Nanobody mutations at a basic loop surface of cyanobacterial cytochrome c

The site on this target, a class I cytochrome c from Cyanobacteriota, posed a mixed chemical problem. Its loops placed greasy isoleucines and exposed backbone beside long, positively charged arginines and lysines, so a binder had to cover nonpolar surface while accommodating charge.

Target sequence: MISLKNLKKNLTAFLLILTLAFVEIATNSQIAIADTATNPATAAEVFTANCAGCHINGSNIIRRGKNLKQKALKKYGMDSIANISNLVTNGKGIMPAYKNRLSEQQIIDVSAYVLSQAETDWK

Starting nanobody sequence: EVQLVESGGGQVETGGSLRLSCQASGSSFSLYNVAWFRQRPGKEREFVATIFADDGDTTYGSSVKGRFTISRDNAKSTVYLQMNSLKPEDTAVYYCYAVHDEEESWGQGTQVTVSS

Predicted starting complex, target first:
């Protein structure tokens, strides 16, 4: 009688503790899920995160003539996805190689983004 | 070819100031575009500031714009980085970089440590 009464009291306390823990876990999980699931990387986001530090608005902060505008891209043979992708993959000089930082598809997509932006003079 | 030596790094408290120098040896330094890069602990090297040789124009990274100023003195073959309002996030090895045509050079780096 006393033992059964204590067991029910302890079971009720465990259930309350368990529900409080579930609320905390669910709240934290929802916050984490919302924070992590809102924006998959796009070509524009890849460019902003990896390229715009040196190539903002299609410029070149180190060598102004080797910019990402149509005239410079044509002059230096960089007016194709294949050639831009090869450069982004392997790097050159101060420009780092991205083959271990970006997926192959991300490199292709950002290369196409550069060409599309150059067509509108980066507007 | 130009060789670069950075100096002026050290330890400073948050809100403090430091002035880095990048001294070049070799001829024709006035033809080089010069930039500062930094490498924060566990991070990739990132752009800080550039000063162009032809017109002296400047460009800054977004995290330092308004706080850092790049300048050059061609008579002394030196580029400076004035760093004001320093934050713990500015703790890094700072590298000078110079380029003209296909010639490029890096300095050895100078440590800047900003304590809270």
């Amino acid at each position: 009688m006393i033992s059964l009464k204590n067991l029910k009291k302890n079971l009720t306390a465990f259930l309350l503790i368990l529900t409080l823990a579930f609320v905390e876990i669910a709240t934290n999980s929802q916050i984490a899920i919302a924070d992590t699931a809102t924006n998959p990387a796009t070509a524009a986001e890849v460019f902003t995160a990896n390229c715009a530090g040196c190539h903002i608005n299609g410029s070149n902060i180190i060598r102004r003539g080797k910019n990402l505008k149509q005239k410079a891209l044509k002059k230096y043979g960089m007016d194709s996805i294949a050639n831009i992708s090869n450069l982004v993959t392997n790097g050159k000089g101060i420009m780092p190689a991205y083959k271990n930082r970006l997926s192959e598809q991300q490199i292709i997509d950002v290369s196409a983004y550069v060409l599309s932006q150059a067509e509108t003079d980066w507007k | 070819e130009v060789q670069l030596v950075e100096s002026g790094g050290g330890q400073v408290e948050t809100g403090g100031s430091l002035r880095l120098s990048c001294q070049a040896s070799g001829s024709s330094f006035s033809l080089y575009n010069v930039a500062w890069f930094r490498q924060r602990p566990g991070k990739e090297r990132e752009f800080v500031a550039t000063i162009f040789a032809d017109d002296g124009d400047t460009t800054y990274g977004s995290s330092v714009k308004g706080r850092f100023t790049i300048s050059r003195d061609n008579a002394k073959s030196t580029v400076y980085l004035q760093m004001n309002s320093l934050k713990p996030e500015d703790t890094a090895v700072y590298y000078c970089y110079a380029v003209h045509d296909e010639e490029e050079s890096w300095g050895q780096g100078t440590q800047v440590t900003v304590s809270s």

Residues are numbered sequentially along each chain, not by an antibody scheme. All structures and effects on binding were computed from predicted interfaces, and none was measured.

In the starting model, binder F37, F47, Y97 and W106 covered target I61, I62 and I94, while binder N33 and T50 hydrogen-bonded to the target backbone. Acidic binder residues paired with target R63, R64, K66 and R101. Each round mutated the baseline, the best design up to that point, and was compared with it.

Round 1 examined F52Y+E103T, and predicted binding was enhanced. In CDR2, Y52 kept the phenylalanine's contacts with target I61 and R64 and added a hydrogen bond to the I61 backbone. CDR3 position 103 made no lasting contact with either side chain, although neighbouring E104 now reached target G93. The new hydrogen bond was a plausible cause, but the mutations were not separated. Both entered the baseline.

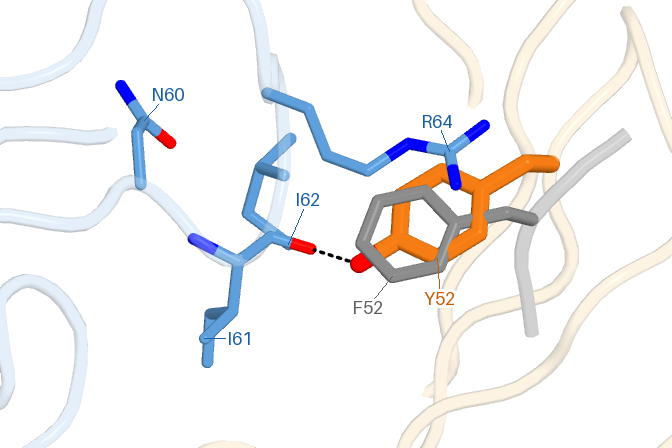
F52Y beside target N60, I61, I62 and R64, with the old side chain in gray, the new one in orange and target residues in blue. These views use one predicted model apiece and draw its polar contacts as dashes; a bond that most other predictions lack is treated as absent in the text.

With V99T applied in CDR3, binding was presumably maintained. Valine had rested against target R63, whereas the similarly sized threonine hydrogen-bonded to it. The exchange appeared roughly even, and the baseline kept valine.

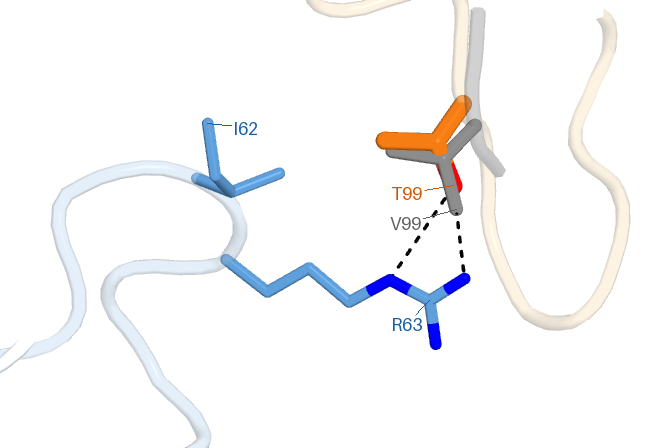
V99T with target I62 and R63.

Y52F+D55E was predicted to make binding weaker. F52 still lay against target I61 and R64 but lacked the backbone hydrogen bond, and the longer E55 lost the aspartate's salt bridge to R64. Binder Y97 gained contact with target I62, while binder E104 left G93. Either CDR2 mutation could have been responsible, and neither was kept.

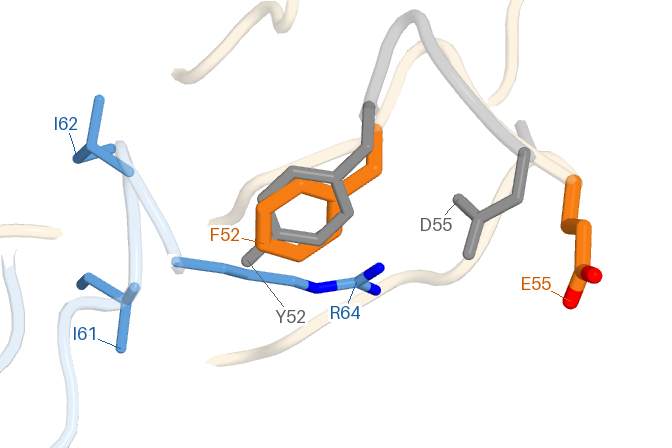
Y52F+D55E with target I61, I62 and R64.

Following Y52K, the complex showed severely impaired predicted binding, and the variant could not be placed reliably on the target. Lysine removed the ring that had met target I61 and R64, along with its hydrogen-bonding hydroxyl. It also introduced positive charge near R64, which probably compounded the loss. Y52 was retained.

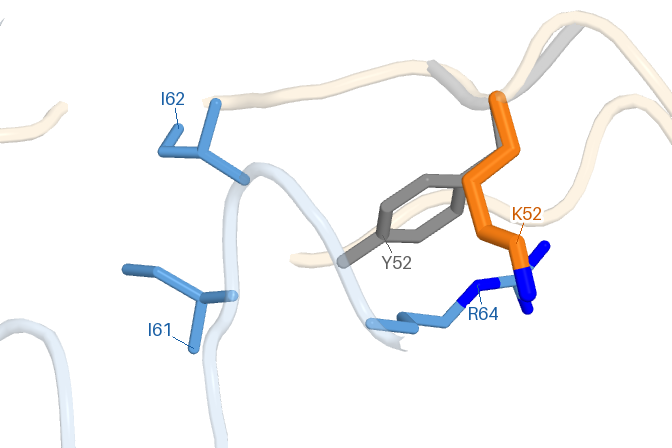
Y52K laid onto the earlier design's pose, with target I61, I62 and R64.

The N33R+T50S variant's affinity was estimated to be far below the baseline's, and its binding geometry was uncertain. N33 in CDR1 had hydrogen-bonded to the target I62 backbone, while T50 in CDR2 had only grazed I61 and I62. A long cation seemed ill suited to this basic loop, but the serine's share was unknown. The pair was discarded.

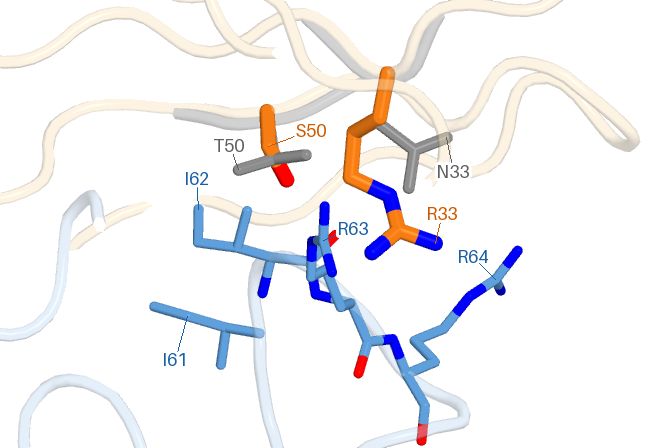
N33R+T50S superimposed on the earlier design's pose, with target I61, I62, R63 and R64.

Round 6 examined Y52K+T103S, and predicted binding was greatly diminished, again without a dependable model of the complex. Binder T103 had made no persistent contact. Y52K alone had been enough for such a loss, so the result said little about serine beyond its failure to compensate. The baseline stood.

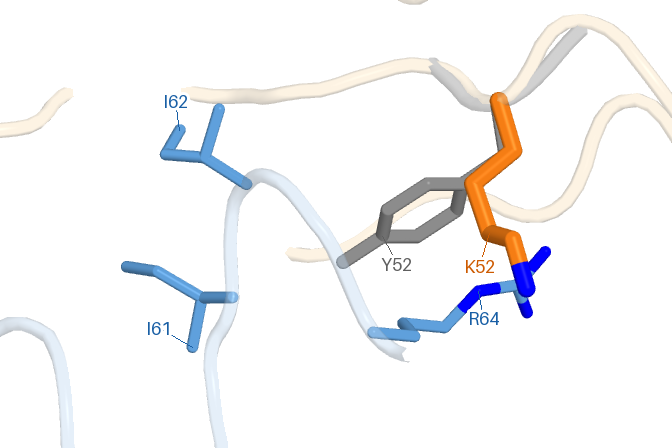
Y52K laid onto the earlier design's pose, near target I61, I62 and R64.

With D54S applied in CDR2, binding was expected to remain about the same. A hydrogen bond to target R64 replaced the salt bridge. A small polar group apparently sufficed here, perhaps because binder D55 still supplied negative charge nearby. The baseline kept D54.

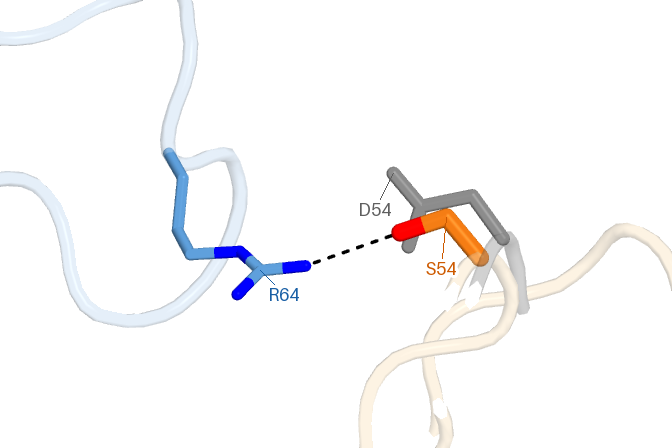
D54S with target R64.

On this prediction, Y52A would make binding weaker. Alanine only brushed target R64 and lost both the packing and the hydrogen bond at I61. Binder T50 and Y97 gained contact with I61 and I62, respectively, while binder E104 lost G93. The milder penalty than with lysine suggested that a missing ring cost less than a cation in its place. Tyrosine stayed.

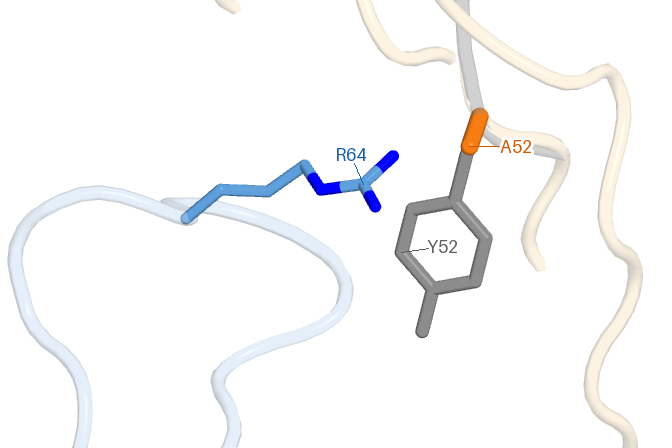
Y52A with target R64, the old binder laid onto the new pose.

Following Y97F in CDR3, the modelled complex showed improved binding. Either ring lay against target I94, but binder E104 now also contacted R63, formed a salt bridge with it and hydrogen-bonded to the I94 backbone. Removing the hydroxyl may have suited the nonpolar patch and let CDR3 settle more closely. Y97F joined the baseline.

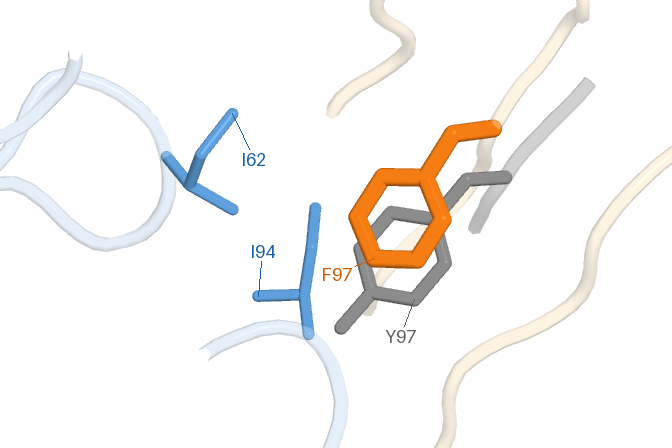
Y97F with target I62 and I94.

The D55Y variant's affinity was estimated to be lower than the baseline's. Tyrosine gave up the salt bridge to target R64 and found no stable contact of its own. Binder D57 paired with R64 instead, apparently without making up the difference, and D55 was retained.

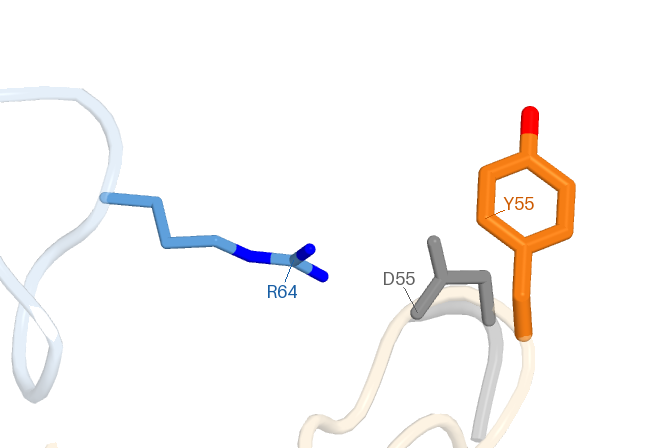
D55Y with target R64.

Round 11 examined E104H, and predicted binding was sharply diminished. Glutamate had lain along target R63, G93 and I94, pairing with the R63 charge and bonding to the I94 backbone. Histidine kept only the G93 contact, although binder E102 picked up a salt bridge with R63. The flexible acid seemed to span both target loops in a way that a shorter, mostly neutral ring could not. E104 remained.

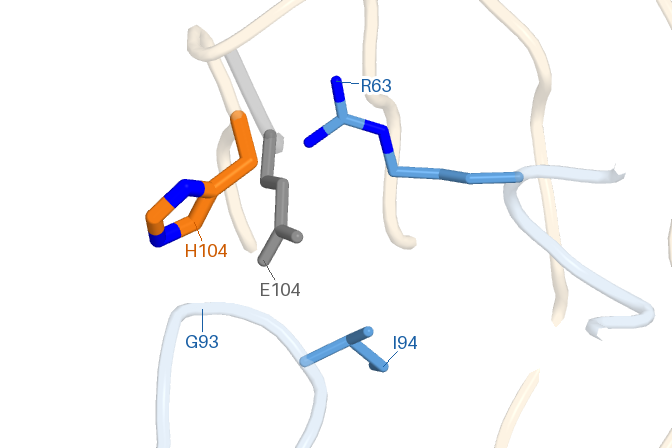
E104H with target R63, G93 and I94.

With V99A applied, binding was presumably enhanced. Alanine made only glancing contact with target I62 and R63, less than valine had made with R63. Elsewhere, binder T50 hydrogen-bonded to the I61 backbone, D57 paired with R64 and F97 reached I62, while T59 drew away from I61. Since the valine-sized threonine had been neutral, reduced bulk may have allowed a closer overall fit. V99A was carried forward.

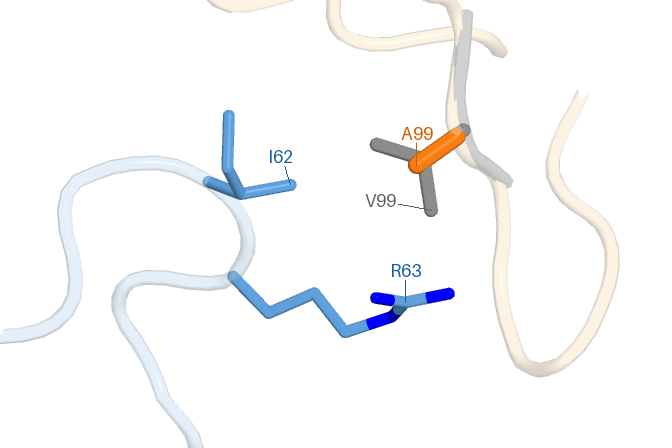
V99A with target I62 and R63.

N33W was predicted to make binding much weaker, and no trustworthy arrangement of the complex emerged. The small amide had hydrogen-bonded to the target I62 backbone, and a bulky indole probably could not fit in its place. The baseline kept N33.

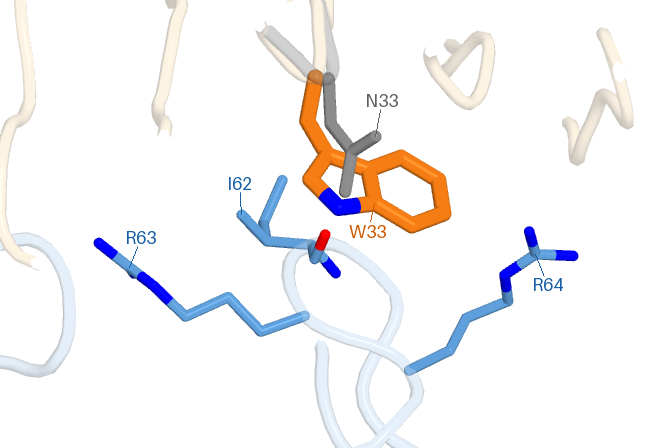
N33W laid onto the earlier design's pose, with target I62, R63 and R64.

Following N33Y+D101S, predicted binding was heavily impaired and the binder's placement was unresolved. N33 had bonded to the target I62 backbone, and D101 in CDR3 had used its own backbone to bond to R63. The loss resembled those with other large residues at position 33, although D101S may have contributed. Neither mutation was adopted.

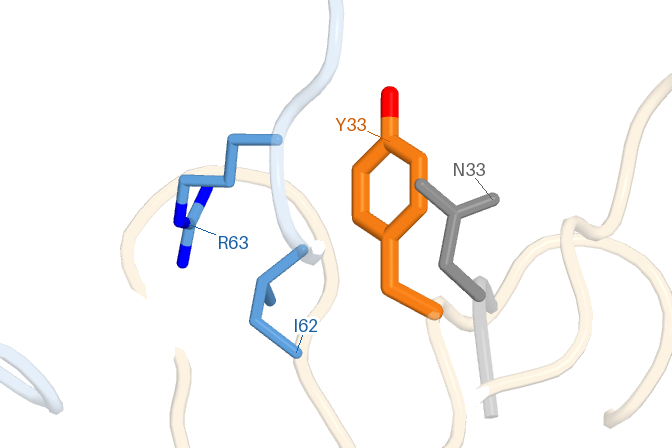
N33Y with target I62 and R63.

The D55S+D101E variant's affinity was estimated to be below the baseline's. S55 reduced the salt bridge with target R64 to a hydrogen bond, while E101 preserved the main-chain bond to R63. The lost charge pair was the likelier cause, in line with the other replacements of D55, but it was not isolated. The baseline was unchanged.

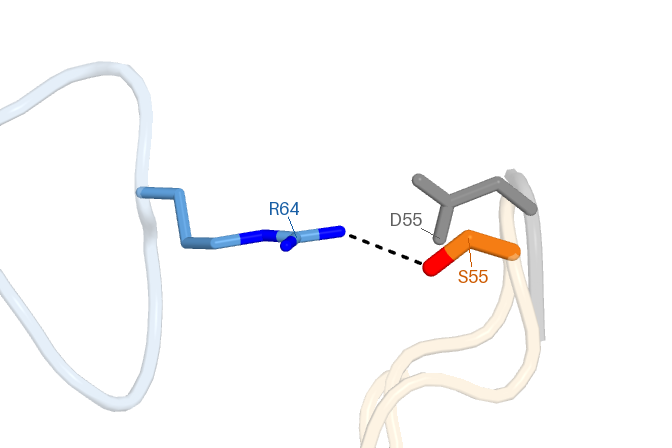
D55S with target R64.

Round 16 examined A35R+T59N, and predicted binding was greatly diminished, with no credible docking geometry. A35 in CDR1 and T59 in CDR2 had sat at the fringes of target I62 and I61, respectively. Arginine may have forced bulk and charge against the isoleucines, though an effect of asparagine could not be excluded. Both were dropped.

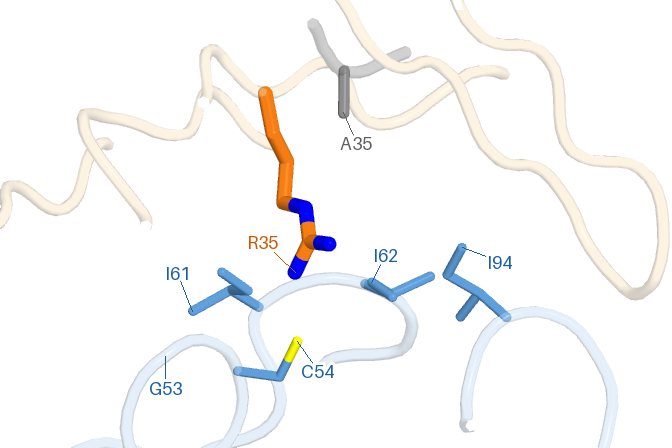
A35R with target G53, C54, I61, I62 and I94.

The best design overall was that of round 12, carrying F52Y+Y97F+V99A+E103T. Its interface was modelled with confidence, and its predicted binding was far better than the starting nanobody's.

Final sequence: EVQLVESGGGQVETGGSLRLSCQASGSSFSLYNVAWFRQRPGKEREFVATIYADDGDTTYGSSVKGRFTISRDNAKSTVYLQMNSLKPEDTAVYYCFAAHDETESWGQGTQVTVSS

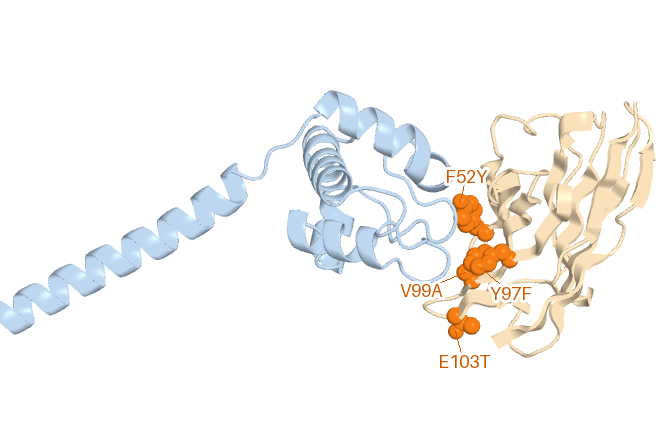
The whole final complex, with the target in pale blue, the binder in pale orange and side chains that differ from the start as orange spheres.

Overall, the predictions favored a nonpolar center bordered by acids. Binder F37, F47, F97 and W106 covered target I61, I62 and I94, with phenylalanine preferred to tyrosine at 97. N33, T50 and Y52 bonded to the exposed target backbone, with a small amide favored at 33 and a hydroxyl-bearing ring at 52. Among the acids, D55 at target R64 and E104 at target R63 appeared important, whereas position 54 tolerated serine. Binder E44, D57 and E102 made further salt bridges but were not varied. Position 99 did best with little bulk. The models argued against large residues at 33, loss of the ring at 52 and replacement of D55 or E104, and every variant that introduced lysine or arginine near this basic surface was predicted to bind far more weakly.